How does a protein take hold of a greasy patch that is spread over loops and a helix and bordered by charges? That is the problem at this site on a bacterial SRPBCC domain-containing protein, where methionine, leucine and isoleucine side chains lie close to arginine, lysine and aspartate. Our binder is a nanobody of 113 residues. Every structure and outcome we discuss comes from computation, and none has been measured in the laboratory.

Here is the target: MKVVEVRRTIDAPPGKVWAILTDAKALQSSRLGITRIEGDIAPGSRFKLWAEVSPDRAFSLRVAECEANRHMVWEGGMPLGLFTGRRHYHLTPAGGGTELHIREEFTGLLSGLIWKSMPDLNPAFNQMADGVKRLAEGGRVEP

Here is the starting nanobody: DVQLQASGGGSVQAGGSLRLSCVASQNISRFIVMGWYRQVPGSQRERVALIANDATEYAGSVEGRFTISRDNAKNSIYLQMNNLKPEDSAVYYCRAIDDNDYWGQGTQVTVSS

Predicted structure:
Amino acid sequence: MKVVEVRRTIDAPPGKVWAILTDAKALQSSRLGITRIEGDIAPGSRFKLWAEVSPDRAFSLRVAECEANRHMVWEGGMPLGLFTGRRHYHLTPAGGGTELHIREEFTGLLSGLIWKSMPDLNPAFNQMADGVKRLAEGGRVEP
Amino acid sequence: DVQLQASGGGSVQAGGSLRLSCVASQNISRFIVMGWYRQVPGSQRERVALIANDATEYAGSVEGRFTISRDNAKNSIYLQMNNLKPEDSAVYYCRAIDDNDYWGQGTQVTVSS
Repeated sequence: MKVVEVRRTIDAPPGKVWAILTDAKALQSSRLGITRIEGDIAPGSRFKLWAEVSPDRAFSLRVAECEANRHMVWEGGMPLGLFTGRRHYHLTPAGGGTELHIREEFTGLLSGLIWKSMPDLNPAFNQMADGVKRLAEGGRVEP
Repeated sequence: DVQLQASGGGSVQAGGSLRLSCVASQNISRFIVMGWYRQVPGSQRERVALIANDATEYAGSVEGRFTISRDNAKNSIYLQMNNLKPEDSAVYYCRAIDDNDYWGQGTQVTVSS
């Protein structure tokens, strides 16, 4: 199993961070490394996502787990257990703010090969986490 | 739809070489993984060589003897098979994988001692 993860302490409540993570329009327009989303980010929904690192190929994703203001999982990959990516978003209250933890796990029979074929994902994960932090702290939404 | 056409099989004596080709009906840049599998009668298909972008993976029994490559301009992947052994005799299949799984028809390789 291969893992990429990032953590940030955000000076905003979990509800505000959650609203950003589930707002497809905000995610597309905020320099998070996401160029386009088609569909809704809601429990059990499927959506397509285009990233700056692969602008011509959509990632087909499912919201596999969703516990509002606390935890969400995006899941995608190949059929037949060949390759699965699961991206976890965890929000933990921390003294009026939020600890955001983004962790993606790669599994499947071909995960070793596919991992070798991918660029370093740490810059993209940091970009995403920094962008969410920026939106949550700079553009406070009414409670 | 996607079609994969494998060719280049044949008969060769042990120690010889063959080069297999697989031509896709579509631009191969769409596929995440492509590769070669082989099957002898009565057995399951086994992985021989895979390629994803510039990363490759080989079965231990062929590593150092076989080389997989791809040519996006020709929508093709290749398997250069050197120092062939009788146990390499099999039908060789091309595979391409994106969010779907595609197989070509096989090409027979026969290595005589």

We number each chain sequentially, without an antibody numbering scheme, and all mutations are in the binder. In the starting model, the binder's first loop, CDR1, sets I32 against target R57, M78 and I114, and V33 against target M78, L110, L113 and I114. CDR2 meets the target's helix at L113, K116 and S117, while CDR3 reaches its loop residues M78 and L82.

After S29L/A55V, how well does this binder bind? S29, in CDR1, only grazes target R57, and A55, in CDR2, rests against target K116 and S117. Probably better than before, the prediction says, so both mutations are carried forward. L29 brushes target D56 and R57, and V55 adds target L113 to its contacts, although binder T56 loses a backbone hydrogen bond to target K116. Fuller nonpolar coverage of the helix may explain the gain, but neither mutation can be credited alone.

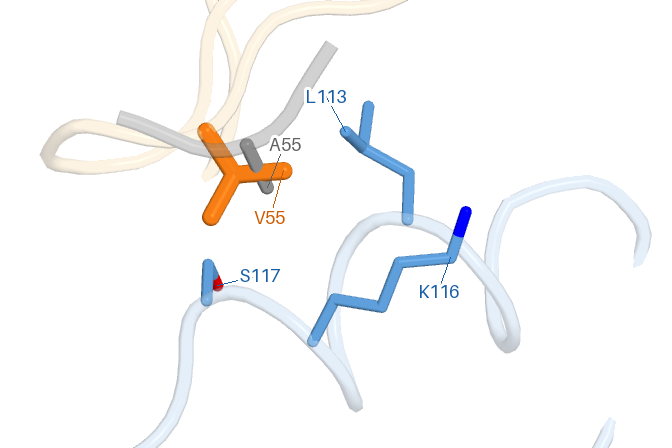
A55V beside target L113, K116 and S117, with the old side chain in gray, the new one in orange and the target's residues in blue. In every panel, a dashed line is a polar contact in that particular model; some don't hold up in repeat predictions, and the text doesn't count them.

Could I97L, at the CDR3 position lying against target M78 and L82, cost the binder some of its grip? No, the predicted grip tightens, and this becomes the best design so far. L97 meets the same two residues, so the contacts alone do not explain the gain. Leucine branches one carbon farther from the backbone than isoleucine, and that shape may fit this loop better.

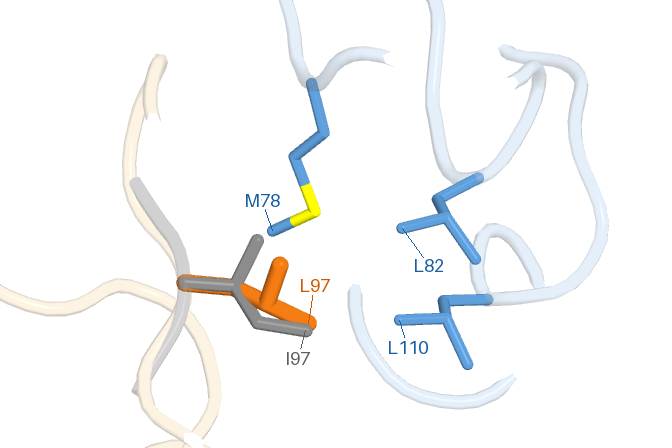
I97L with target M78, L82 and L110.

Is the I32E/V33F design predicted to bind more strongly? These two CDR1 residues together cover target R57, M78, L110, L113 and I114. No, it appears to bind far more weakly, and we keep neither mutation. The binder cannot be placed reliably, so there are no new contacts to read. Burying a carboxylate among nonpolar groups is costly, and phenylalanine may be too large for valine's space. Either could be responsible.

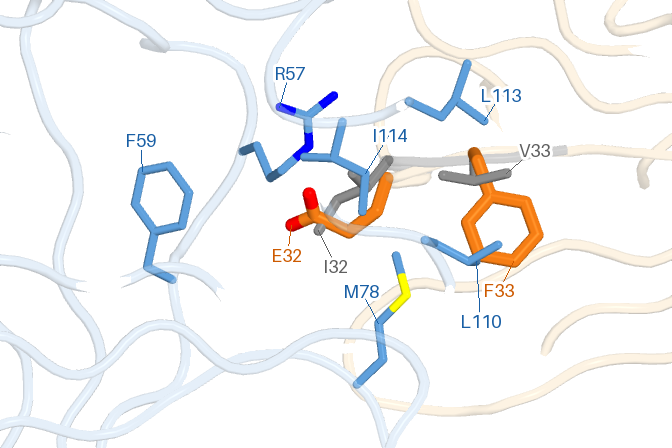
I32E/V33F laid onto the earlier design's pose, with target R57, F59, M78, L110, L113 and I114.

How well does the binder do after L29D, which replaces the leucine brushing target D56 and R57? It is expected to bind less well, so leucine stays. D29 makes a backbone hydrogen bond to target R57, but it also brings a negative charge near target D56. Repulsion between the two aspartates is a plausible cause.

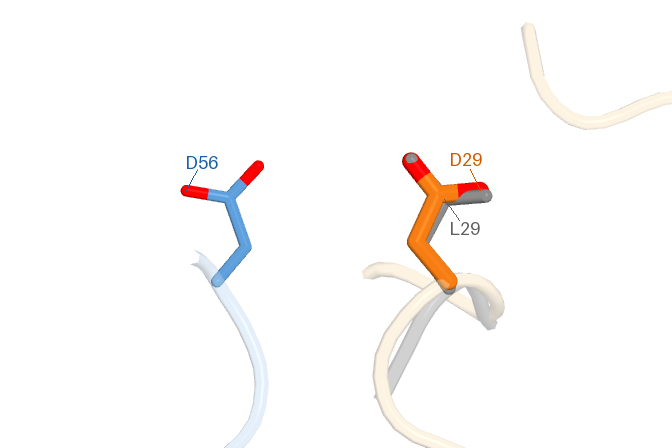
L29D next to target D56.

Could F31S/L50P loosen the hold? F31, in CDR1, hydrogen-bonds through its backbone to target R57, and L50, in CDR2, leans on target L113. Yes, the modelled hold loosens greatly, and the pair is dropped. Both contacts survive, and binder E57 even gains a salt bridge to target K116, so the contacts do not account for the loss. Proline may distort the backbone, or removing the aromatic ring may leave CDR1 poorly supported.

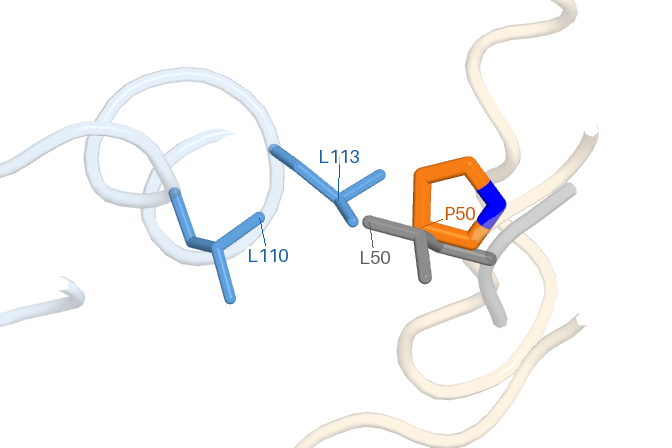
L50P with target L110 and L113.

Is D54K, a charge reversal at a CDR2 position with no lasting target contact, predicted to strengthen binding? No, it appears comparable, and D54 remains. The lysine finds no steady partner either, which suggests that charge matters little here.

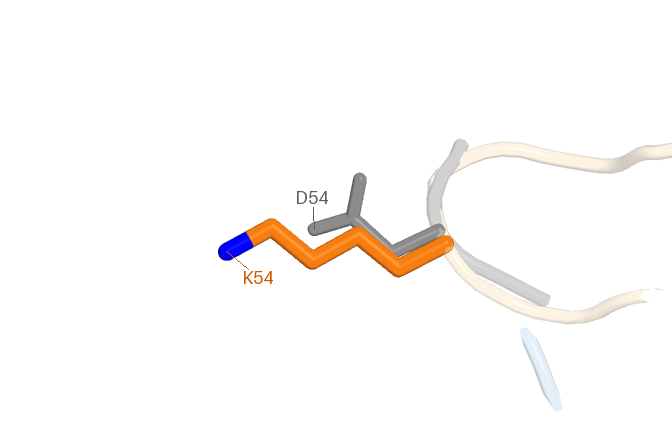
D54K, with no target residue near enough to be drawn.

After D98W/D99T in CDR3, how well does the nanobody bind? D98 skims target G77, M78 and P79, while D99 sits against target S60 and hydrogen-bonds to it. Less well, by prediction, so both aspartates stay. W98 lies against target R57, F59 and M78 and bonds to the backbone of target A58. However, T99 loses the bond to target S60, and binder R30 and F31 lose their backbone bonds to target R57. The ring's new contacts may not repay what the pair disturbs.

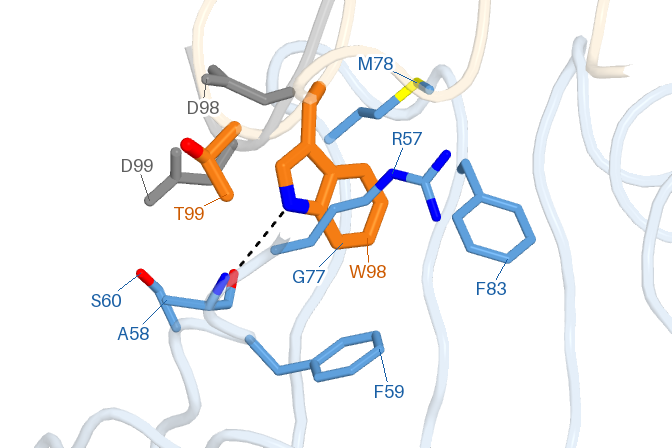
D98W/D99T among target R57, A58, F59, S60, G77, M78 and F83.

Could N53H/R95G cost some grip? N53, in CDR2, rests on target S117 and hydrogen-bonds to its backbone, and R95, in CDR3, lightly touches target L80 and L82. Yes, the computed grip loosens sharply, and the design is set aside. H53 only grazes target S117, G95 has no steady contact, and binder V33 comes away from target L110. The missing hydrogen bond could matter, as could the flexibility that glycine brings to the base of CDR3.

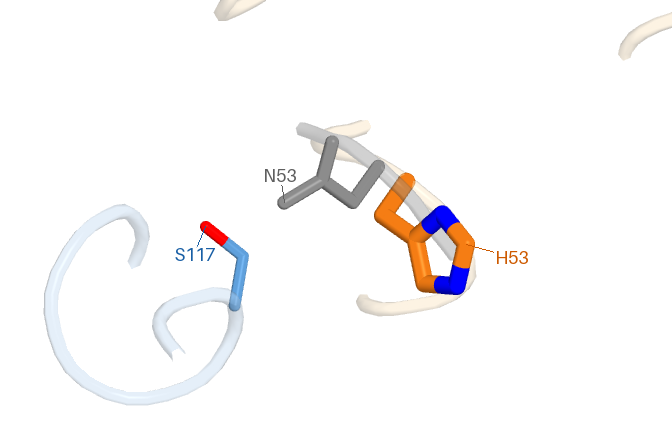
N53H beside target S117.

Is stronger binding predicted for I32T, which puts a hydroxyl where isoleucine meets target R57, M78 and I114? No, it appears comparable, and the mutation is not adopted. T32 keeps target M78 and I114 but loses R57, which also loses its bond to the backbone of binder R30. Threonine branches as isoleucine does, and perhaps preserves enough of the nonpolar fit.

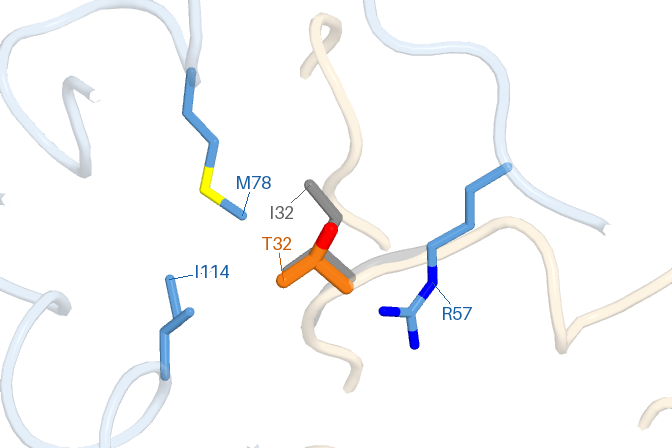
I32T with target R57, M78 and I114.

How does binding fare after R30D/D98V? R30, in CDR1, supplies that backbone bond to target R57, and D98 skims target G77, M78 and P79. It is predicted to be much weaker, so neither mutation is kept. D30 retains the bond and V98 grazes target G77 and M78, but binder V33 no longer presses on target M78, nor binder D99 on target S60. An acid near target D56, or a branched residue reshaping CDR3, might shift how the loops sit.

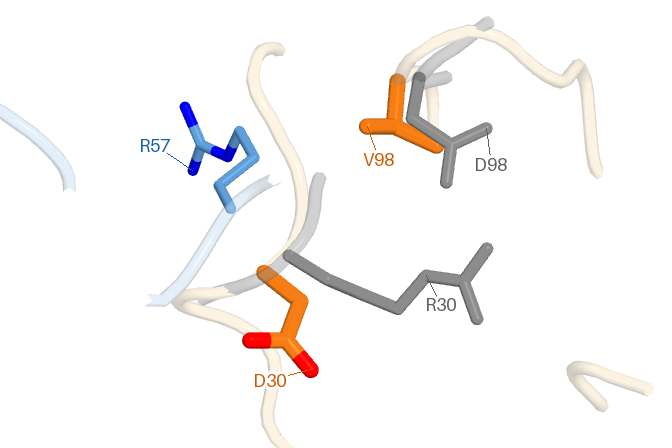
R30D/D98V with target R57.

Could T56R, at a CDR2 residue that only just reaches target L113, weaken the grip? No, the predicted grip stays as before, and we continue with T56. The arginine makes no lasting contact, and binder D99 eases away from target S60. A long, flexible side chain at this edge can presumably turn toward water.

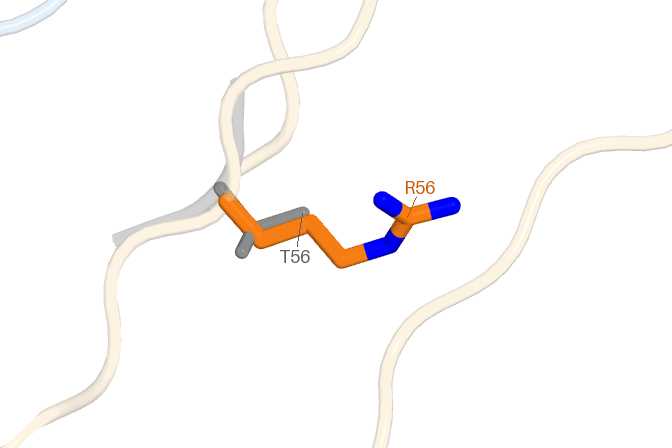
T56R, with no target residue close enough to show.

Is R30L predicted to bind more strongly, given that R30 holds target R57 through its backbone? No, it appears comparable, and the best design so far is unchanged. L30 brushes target D56 and R57 without that hydrogen bond, suggesting that neither the bond nor the positive charge is essential.

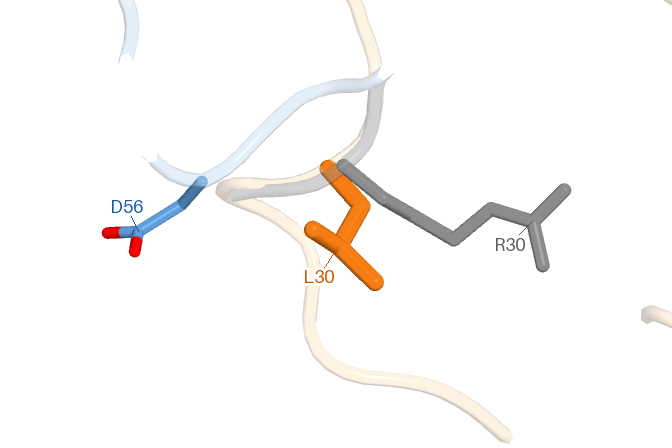
R30L near target D56.

After R30T/I32V, how well does the binder bind? Here the backbone link to target R57 is in play again, along with the side chain covering target R57, M78 and I114. About as well as before, in the model, so the pair is not carried forward. T30 keeps the bond and V32 keeps all three partners, though binder F31 loses its backbone bond to target R57. Valine seems to do much the same job as isoleucine.

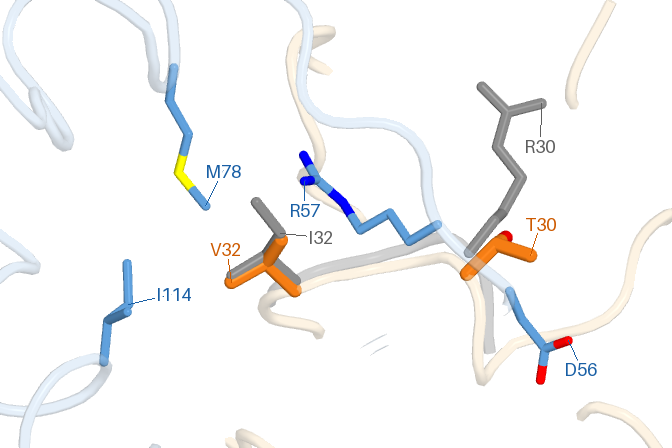
R30T/I32V with target D56, R57, M78 and I114.

Could V55I/T56V cost the binder some of its hold? In CDR2, V55 covers target L113, K116 and S117, and T56 grazes target L113. Yes, the predicted hold loosens a great deal, and both mutations are discarded. I55 keeps the same partners, but V56 has no steady contact and binder V33 loses target L110. Extra bulk on a stiff, branched side chain might nudge the binder off the helix, though losing the threonine hydroxyl could also contribute.

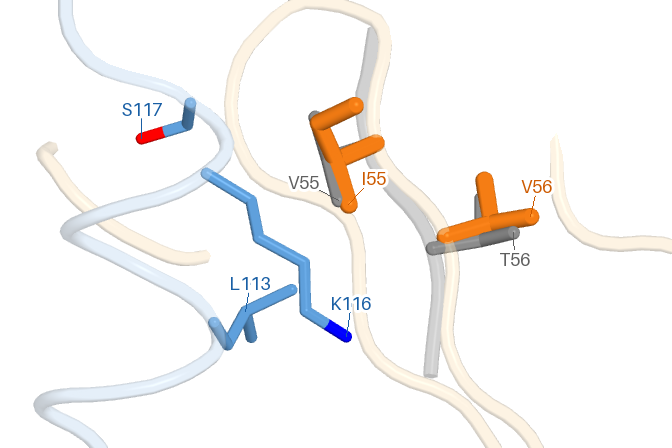
V55I/T56V against target L113, K116 and S117.

Is V55K/T56M, replacing those same two residues beside the target's helix, predicted to bind more strongly? No, it appears comparable, so V55 and T56 remain. K55 lies against target K116 and S117, and M56 brushes target L113. Binder V33 loses target L113, and binder R30 loses its bond to target R57. Size alone is thus unlikely to explain the previous result, and these longer chains may be tolerated because they bend.

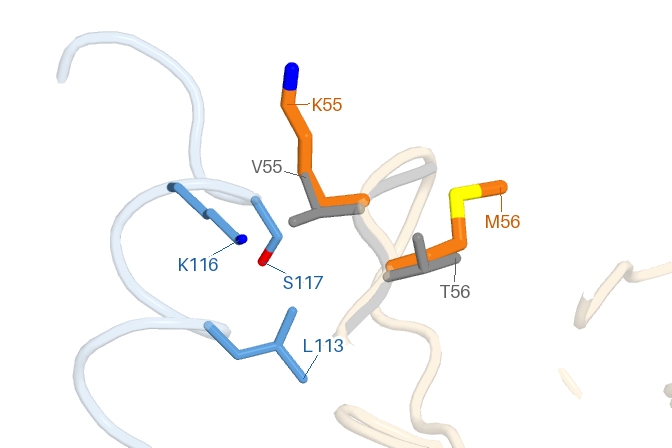
V55K/T56M against target L113, K116 and S117.

After I32L/D98N, how well does the nanobody bind? Recall that I32 meets target R57, M78 and I114, while D98 skims target G77, M78 and P79. Probably better, according to the prediction, making this the best design so far. L32 keeps those partners and also reaches target F83, while N98 makes the same light contacts as aspartate. Binder R30 and F31 both lose their backbone bonds to target R57. Leucine may fill the nonpolar patch more completely, but removing the charge at 98 could also help.

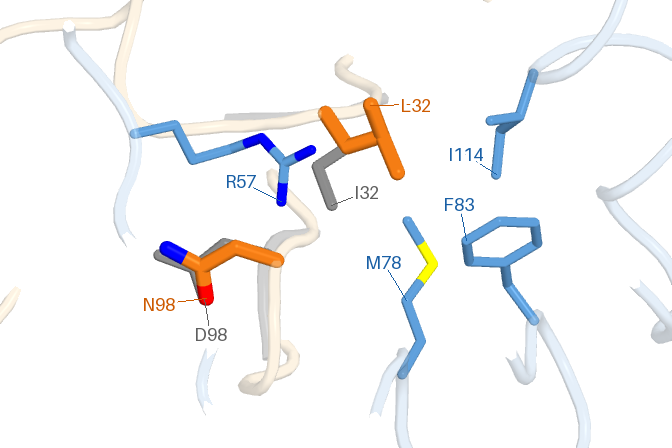
I32L/D98N with target R57, M78, F83 and I114.

Could N53S/R95K cost some grip? It shortens the residue bonded to the backbone of target S117, and keeps a positive charge where arginine grazes target L80 and L82. Yes, the computed grip loosens drastically, so N53 and R95 stay. S53 only brushes target S117, and K95 has no lasting contact. Binder V33 also loses target L110, and binder L97 loses target L82. The original pair may position the loops, but since the two always change together, we cannot say which matters more.

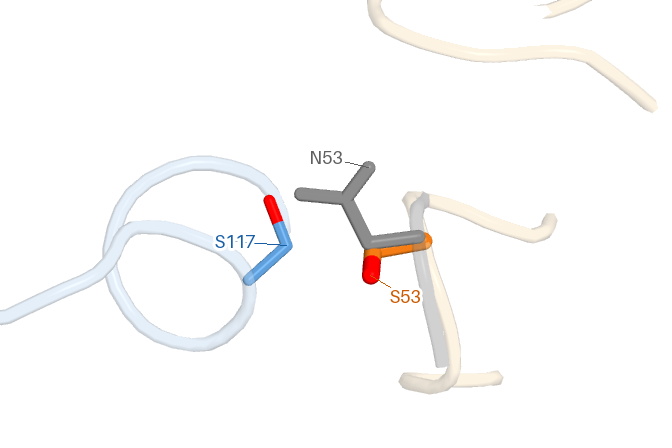
N53S beside target S117.

Is D101I predicted to bind more strongly, with isoleucine replacing a CDR3 aspartate that lightly touches target P79 and L80? No, it appears comparable, and D101 is retained. I101 settles against target P79, L80 and L82, while binder V33 loses target L110. The gain on one side may offset the loss on the other.

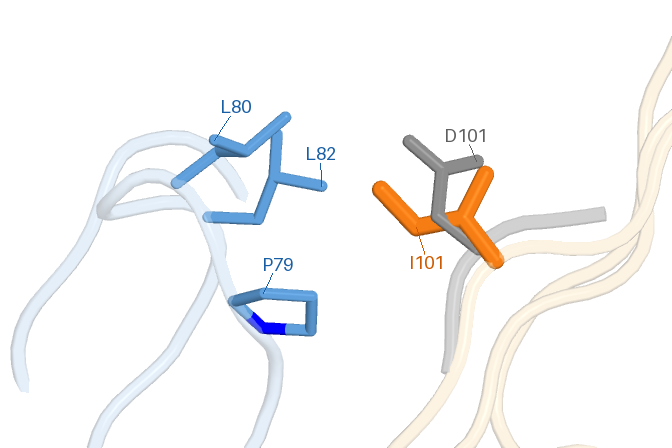
D101I with target P79, L80 and L82.

The best design overall carries S29L/I32L/A55V/I97L/D98N. It is predicted to bind far better than the starting nanobody, and its interface is modelled with confidence.

Its sequence is: DVQLQASGGGSVQAGGSLRLSCVASQNILRFLVMGWYRQVPGSQRERVALIANDVTEYAGSVEGRFTISRDNAKNSIYLQMNNLKPEDSAVYYCRALNDNDYWGQGTQVTVSS

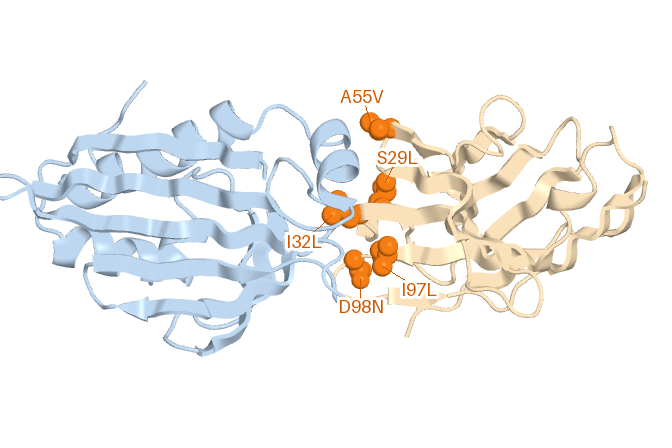
The whole final complex, with the target in pale blue, the binder in pale orange and the side chains that differ from the start as orange spheres.

So what does this target want from a binder? The predictions favor medium-sized aliphatic side chains over its nonpolar patch. Binder L32 and V33 together cover target M78, F83, L110, L113 and I114, and binder L50, A52 and V55 gather around target L113. At binder position 97, leucine suits target M78 and L82 better than isoleucine does, the only gain traced to a single mutation. Around this core, the predictions favor keeping the polar side chains of binder N53 and D99, bonded to target S117 and S60 respectively, along with binder R95, though the evidence for each comes from paired mutations. Binder positions 54 and 101 are more forgiving, and the backbone bonds to target R57 appear dispensable.

The predictions argue against aspartate at binder position 29, where leucine ends up resting on target D56. Less certainly, since these changes come in pairs, they disfavor charge or aromatic bulk at binder positions 32 and 33, proline at 50, isoleucine at 55 with valine at 56, aspartate at 30, and tryptophan or valine at 98. Throughout, they favor a close fit on the nonpolar patch over simply adding contacts at its rim.